We began with a 125-residue nanobody modelled against PqqD, the peptide chaperone of pyrroloquinoline quinone biosynthesis, from Alphaproteobacteria.

Here is the target: MRAAALRNPGSRRPRGSGDDAVSQPRLAPGVRLSFDQRRQSWILQAPERVVLLDAIGADVLKHVDGKTATAAIVASLAEEYDASADEIAGDIADLIADLAERGLLVVR

And here is the starting design: EVQLVESGGGLVQPGGSLRLSCAASGFTFRFSIMSWVRQAPGKGLEWIGRILGDGSTSYNPSLKSLVTISRDNSKNTLYLQMNSLRAEDTATYYCAKSLSAGILGDDPLDGLDYWGQGTTVTVSS

The predicted pose of the binder on its target:
Amino acid sequence: MRAAALRNPGSRRPRGSGDDAVSQPRLAPGVRLSFDQRRQSWILQAPERVVLLDAIGADVLKHVDGKTATAAIVASLAEEYDASADEIAGDIADLIADLAERGLLVVR
Amino acid sequence: EVQLVESGGGLVQPGGSLRLSCAASGFTFRFSIMSWVRQAPGKGLEWIGRILGDGSTSYNPSLKSLVTISRDNSKNTLYLQMNSLRAEDTATYYCAKSLSAGILGDDPLDGLDYWGQGTTVTVSS
């Protein structure tokens, strides 16, 4: 069975919570952001795995310090990318939620 | 809601060319990591390649000479150009989106959580 061919197009969308705008995400214990010289890319290193990041992922995670609210992270990145906060807020929240679901971020 | 709609499939003669399109909505397309994947009749999924928001691409080495992936961020559209097509290129072609912006997987098929319905390409004389 080809599971992808049997799904409705775009039937699932991960979502950050609307209430997460004030949350202050931080890296989970044992997880660190580092630059991998061999791959020439940023990685999120966890005890039993490595998650590769592109430039967007790395930039989001550089702002994740447990003290900066998600809305403030969105505002900083909107200015950096010359984008509106409305345009990017959903994608940043989805990334944070995805990483939290994987146990790589803690969101308070 | 994420939506991905492929188009442009059809019948093409061997040696021919075809450009497939994928119309995207429900997310910030220019930040997205997008892939093309195909499945020949009776075969498993074969990853073709991916394109990052900045336009940089990676390809399945066995298909690299056949295909070019591009995107038009102003139109929220992903493209697959195929040239010098052969009968073995007959397949259903899917566009797929990584779950989140910013995360690259080690397995090129892993982490592709949103898929279109596909468009069928038939290469036959």

Every structure and binding outcome here was computed, and none was measured. Numbering runs sequentially along each chain, without an antibody scheme.

In the binder's CDR3, G102 and L104 made backbone hydrogen bonds with target D54 and L52, while L99, S100 and I103 lay against the target helix bearing L95, D98 and L99. In CDR1, T28 and R30 engaged target E87, and F31 rested on target I56 and I88.

## F27W and R30Y

For F27W with R30Y, both in CDR1, the predicted call was worse. F27 had only grazed target D91, but R30 had formed a salt bridge with target E87, which tyrosine cannot do. The mutant had no reliable pose, so blaming the lost charge was only an inference.

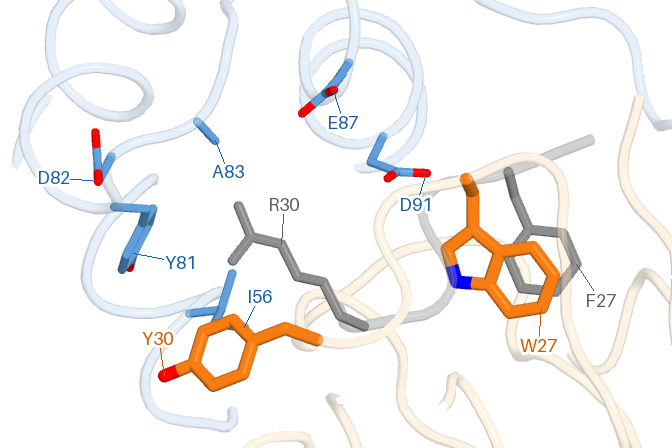
R30Y and F27W near target Y81, E87 and D91, with old side chains gray, new ones orange and target residues blue. Here and below, any dashes link polar atoms that lie close in one sampled model; a bond that most other predictions lack is treated as absent in the text.

## A101V and L104I

Consider A101V with L104I in CDR3, which improved predicted binding. Alanine had just brushed target L95, whereas the larger valine packed against I56, D91 and L95. Isoleucine kept the backbone bond to target L52 and extended its packing to D54. Fuller packing probably helped, and both mutations entered the working design.

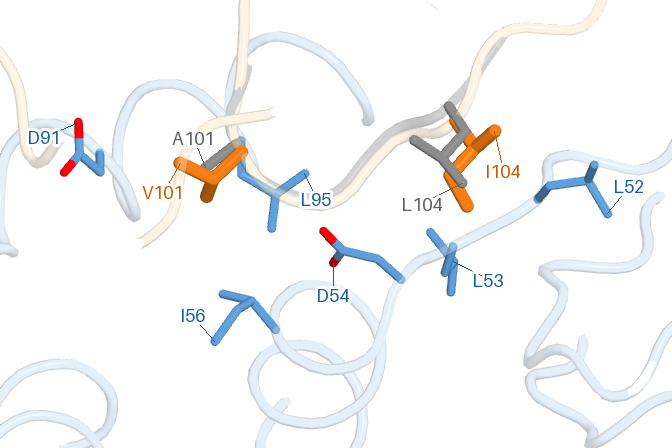
L104I and A101V among target L52, D54, I56, D91 and L95.

## T28R and Y114Q

When T28R and Y114Q were introduced, the modelled complex was weaker. In CDR1, arginine traded threonine's hydrogen bonds to target E87 and D91 for a salt bridge with E87. In CDR3, glutamine lost tyrosine's bond to the backbone of target R12. The binder shifted, and its V101 left target I56 and L95.

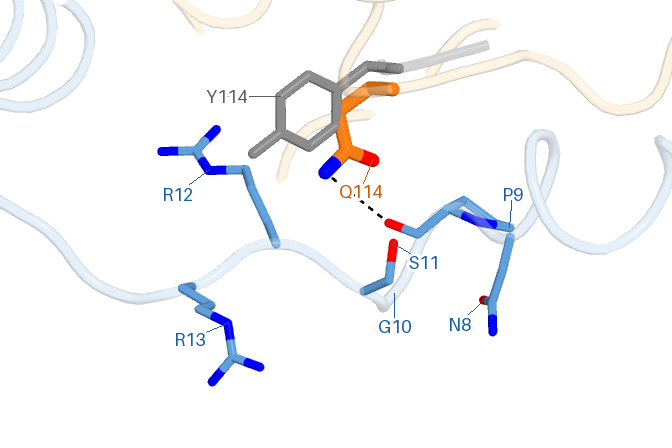
Y114Q beside target R12 and R13.

## L99F and S100D

In this model, L99F with S100D appeared to leave the binder far worse at binding. These CDR3 residues had touched target R12 and hydrogen-bonded to target D98, respectively. Aspartate may have been repelled by D98, but no dependable pose emerged, and the bulkier phenylalanine could also have mattered.

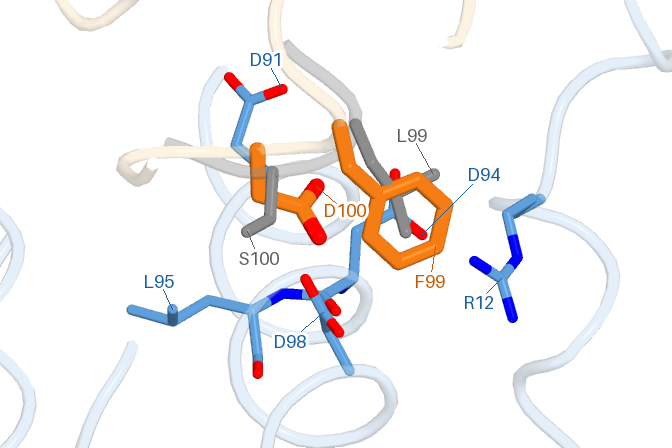
S100D and L99F laid onto the earlier pose, near target R12, L95 and D98.

## T28S and G102Y

Swapped into the working design, T28S and G102Y severely impaired predicted binding. Serine preserved the CDR1 hydrogen bonds. In CDR3, tyrosine reached target V51, L95, D98 and L99, but glycine's backbone bond to target D54 vanished as the binder moved. The new contacts apparently could not repay that disruption.

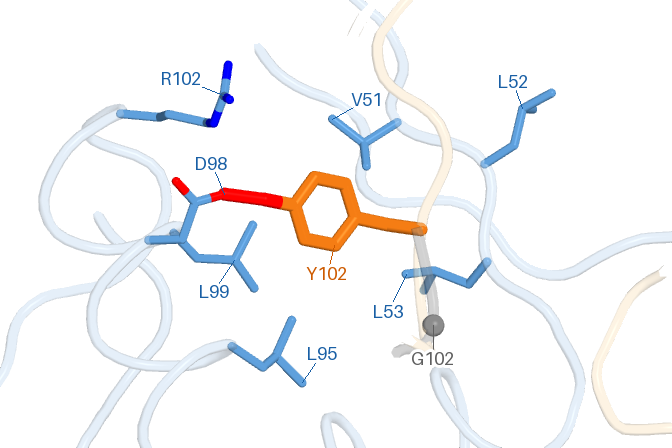
G102Y with target V51, L95, D98 and L99.

## L99R and Y114Q

Under the L99R and Y114Q mutant, interaction was predicted to be favoured. Binder residue 99 left target R12 and formed salt bridges with D98 and E101, despite the positive target R102 nearby. Q114 gave up tyrosine's bond to target R12 and held no lasting contact. Matching the acidic helix seemed the likelier benefit, though neither mutation was tested alone. Both were carried forward.

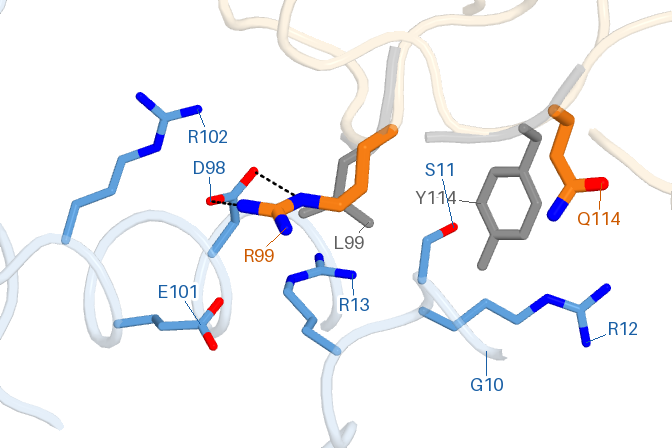
L99R and Y114Q with target R12, D98, E101 and R102.

## G102D and L112K

For G102D with L112K in CDR3, the computed call was far worse. Binder L112 had made no stable contact, while G102 had bonded to the backbone of target D54. Aspartate may have brought crowding and repulsion there, although the mutant could not be placed with confidence.

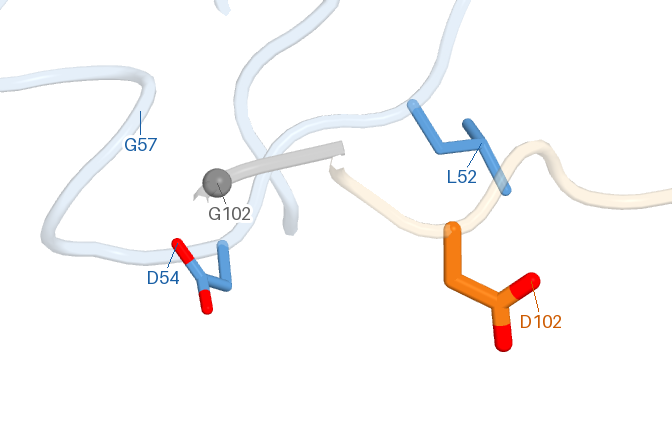
G102D laid onto the earlier pose, beside target L52, D54 and G57.

## S100R and L112Q

Consider S100R with L112Q, which left predicted binding about the same. Arginine replaced serine's hydrogen bond to target D98 with a salt bridge, and binder residue 112 stayed unengaged. Elsewhere, binder T28 lost its bond to target D91, and binder V101 and I103 lost some packing. Gains and losses may have cancelled, and neither mutation was kept.

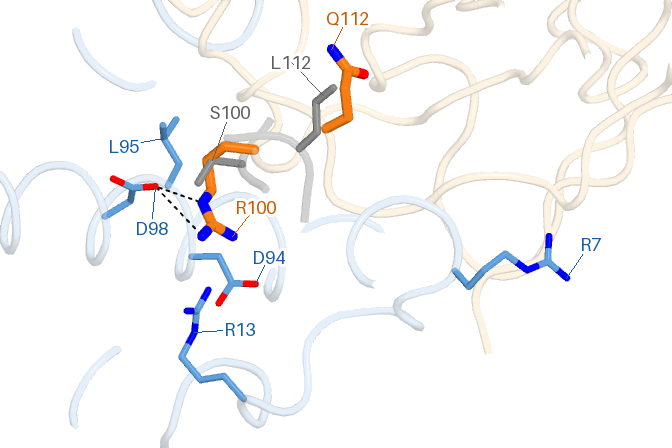
S100R and L112Q with target D94, L95 and D98.

## G102Q

When G102Q was introduced alone, the modelled complex was far weaker. The residue's backbone bond switched from target D54 to L52, and binder V101 moved from target D91 to V51 and L99. This suggested that a side chain here pushed CDR3 out of register.

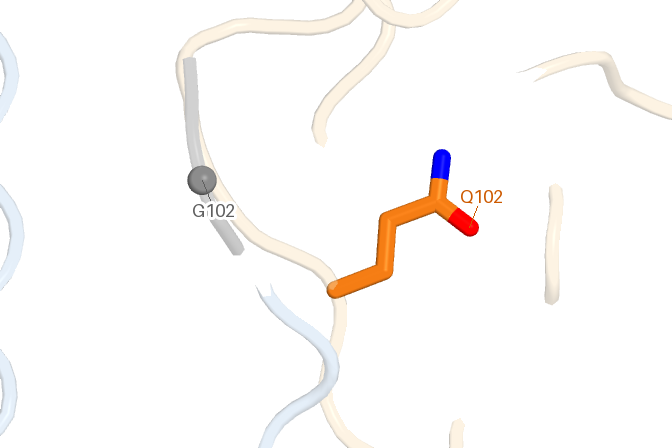
G102Q, with the old binder laid onto the new pose and no target residue close enough to draw.

## G102R

In this model, G102R appeared to make the binder much poorer at binding. Again the backbone bond moved from target D54 to L52, and the shift reached CDR1, where F31 lost target I88. Similar behaviour from neutral and positive side chains pointed to size more than charge.

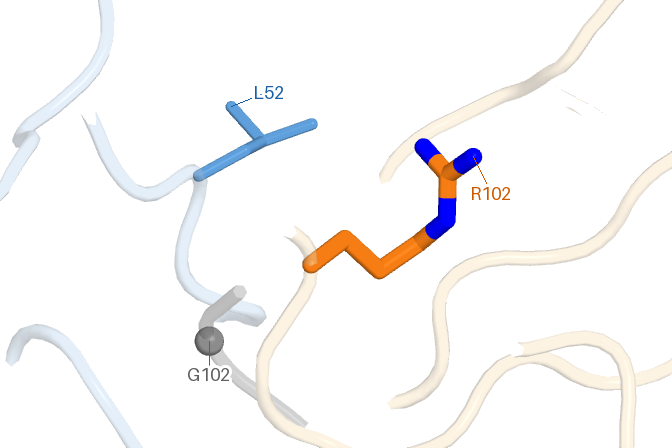
G102R near target L52, with the old binder laid onto the new pose.

## R99L and I104L

Swapped into the working design, the reversions R99L and I104L impaired predicted binding. Leucine at 99 lost the salt bridges to target D98 and E101, while leucine at 104 kept isoleucine's contacts. The lost charge pairing was a plausible cost, but this mutant could not separate the two effects.

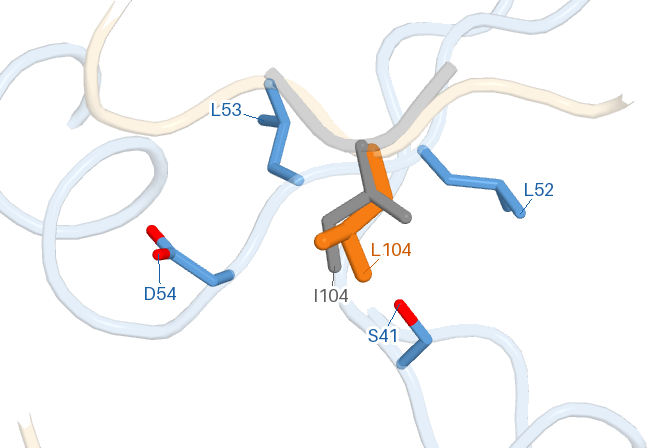
I104L beside target L52, L53 and D54.

## G111Q and L112E

Under G111Q with L112E, interaction was predicted to be strongly disfavoured. Neither CDR3 position had held the target, and afterwards Q111 merely skimmed target R102. Yet the binder shifted, separating its S100 from target D98 and its V101 from target D91. The mutations may have acted indirectly, through loop shape.

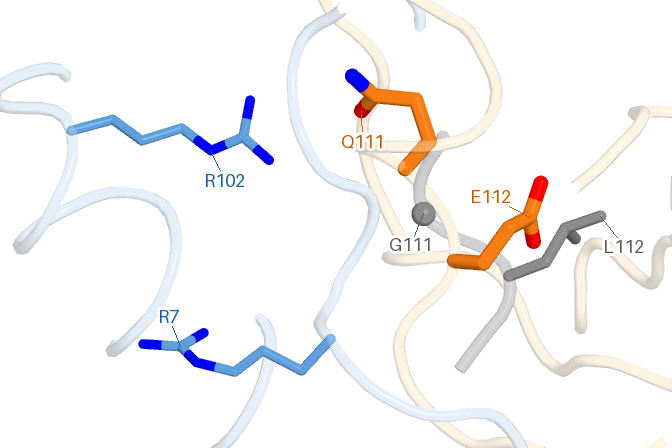
G111Q and L112E with target R7 and R102.

## I104L

For I104L alone, the predicted call was worse. Leucine retained the backbone bond to target L52 and the packing on L52 and L53, but here lost D54. This isolated a preference for isoleucine. Since leucine had touched target D54 in the double reversion, the reason may lie in how isoleucine's branching near the backbone supports an extended strand.

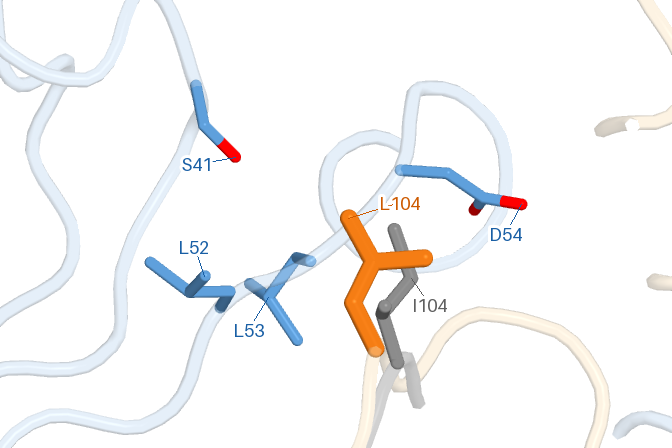
I104L with target S41, L52, L53 and D54.

## L52D

Consider L52D in the binder's CDR2, which improved computed binding. Both leucine and aspartate lay against target D54, so charge alone would have argued against it. But the pose adjusted: binder G53 gained a hydrogen bond from its backbone to target D54, binder I33 packed on that same residue, and binder F31 reached target A83. The smaller side chain perhaps let these loops settle closer. L52D joined the working design.

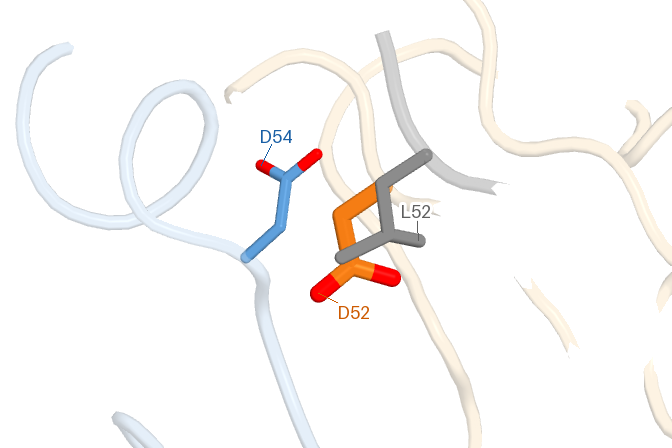
Binder L52D beside target D54.

## D52K

Swapped into the working design, D52K sharply impaired predicted binding. Despite its opposite charge, lysine scarcely reached target D54, and the new contacts of binder G53 and F31 disappeared. Across leucine, aspartate and lysine, compact fit seemed to matter more than charge pairing.

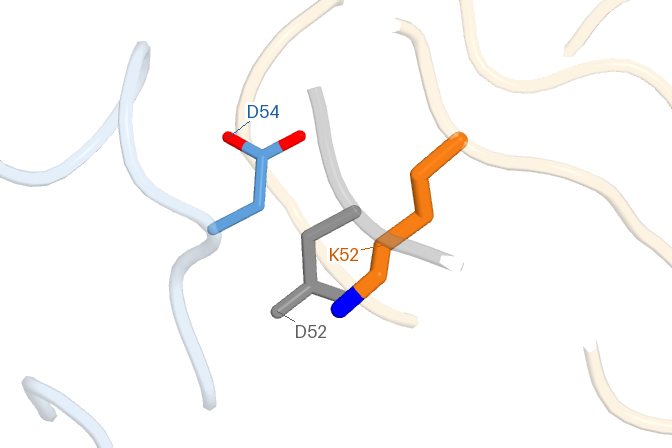
Binder D52K beside target D54.

## I104E and G105R

In this model, I104E with G105R appeared to leave binding far worse. Both CDR3 residues had made backbone bonds with target L52, and isoleucine had covered target L52 and L53. Long, charged side chains probably suited that hydrophobic strand poorly, though there was no trustworthy pose to inspect.

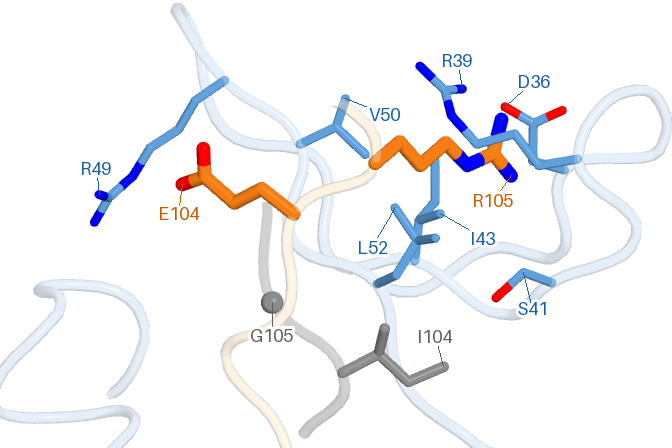
I104E and G105R laid onto the earlier pose, near target R39, R49, V50 and L52.

## D54Y and G102R

Added to the working design, D54Y and G102R greatly weakened predicted binding. In CDR2, binder D54 had touched target A55, and tyrosine added packing on I56 and Y81 plus hydrogen bonds to D59 and Y81. But binder residue 102 lost its backbone bond to target D54. G102R had been damaging alone, so it may have masked any benefit from tyrosine.

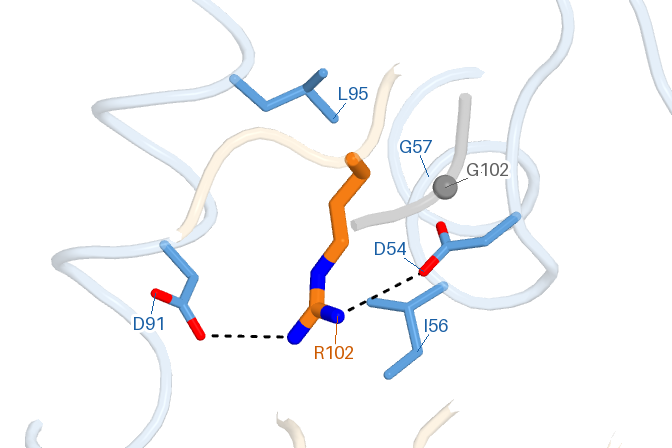
G102R near target D54, I56, D91 and L95.

## G102K and G105W

With G102K and G105W, interaction was predicted to be heavily disfavoured. Both glycines had paired with the target backbone, at D54 and L52 respectively. No convincing pose was found, but bulky replacements plausibly blocked that close approach.

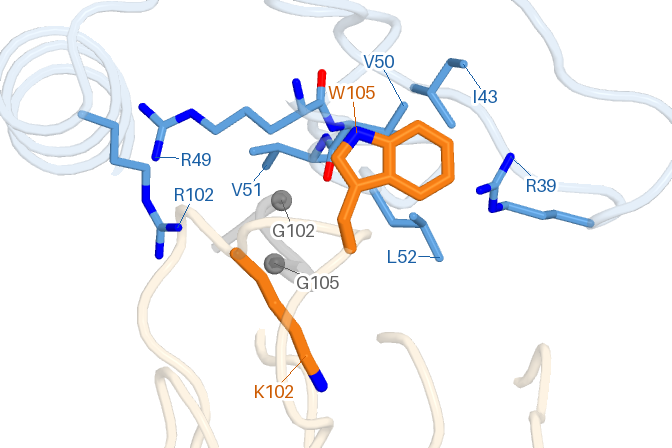
G102K and G105W laid onto the earlier pose, near target V50, V51 and L52.

## G102I and G105M

For G102I with G105M, the computed call was far worse. The same backbone-bonding glycines now became hydrophobic residues, and the pose was again uncertain. Hydrophobicity apparently did not compensate for bulk, and the working design stayed unchanged.

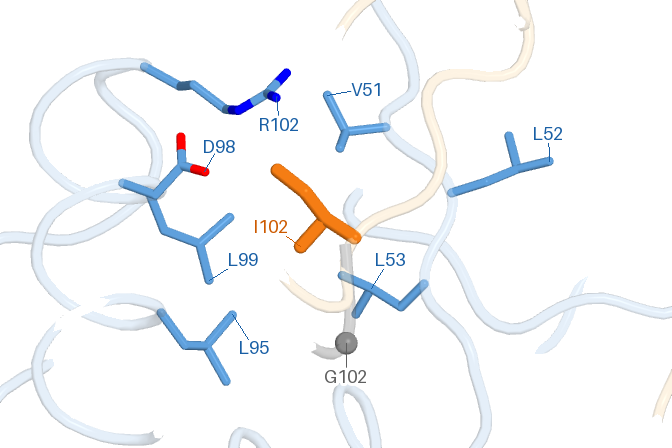
G102I laid onto the earlier pose, near target V51, L53, L95 and L99.

## What the predictions favoured

The best design carried L52D, L99R, A101V, L104I and Y114Q. It was predicted to bind far better than the start, with a confidently modelled interface.

Its sequence was: EVQLVESGGGLVQPGGSLRLSCAASGFTFRFSIMSWVRQAPGKGLEWIGRIDGDGSTSYNPSLKSLVTISRDNSKNTLYLQMNSLRAEDTATYYCAKSRSVGIIGDDPLDGLDQWGQGTTVTVSS

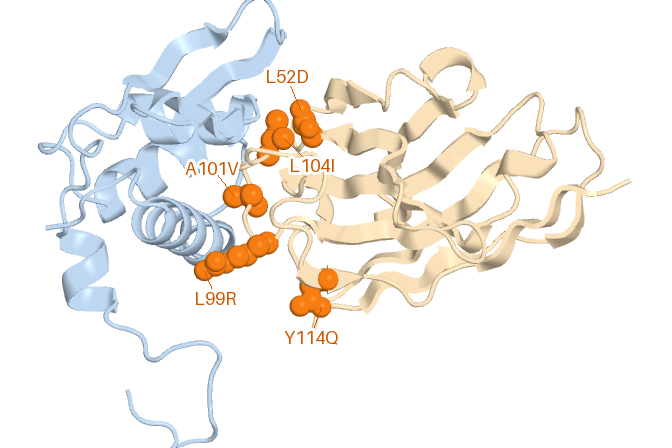
The whole final complex, with the target pale blue, the binder pale orange and side chains changed from the start as orange spheres.

The predictions favoured a CDR3 whose G102, I104 and G105 paired with the backbone of target L52 and D54. Glycine at 102 and isoleucine over leucine at 104 had direct support, whereas G105 was only changed alongside other residues. Against the target helix, the favoured binder placed hydrophobic V101 on D91 and I103 on L95 and L99. Around them, binder R99 paired with target D98 and E101, binder S100 bonded to target D98, and binder D110 met target R102. Arginine also seemed tolerated at 100.

Outside CDR3, the predictions favoured a compact aspartate at binder position 52, with G53 bonding to target D54. They also supported keeping the positive R30 beside target E87, in a CDR1 whose aromatic F31 lay among target I56, Y81, A83 and I88.

Above all, they argued against replacing binder G102. Lysine at 52 was also disfavoured, and paired mutations cautioned against charge at 104, bulk at 105, an acid at 100, and assuming that loop residues without target contacts were free to change.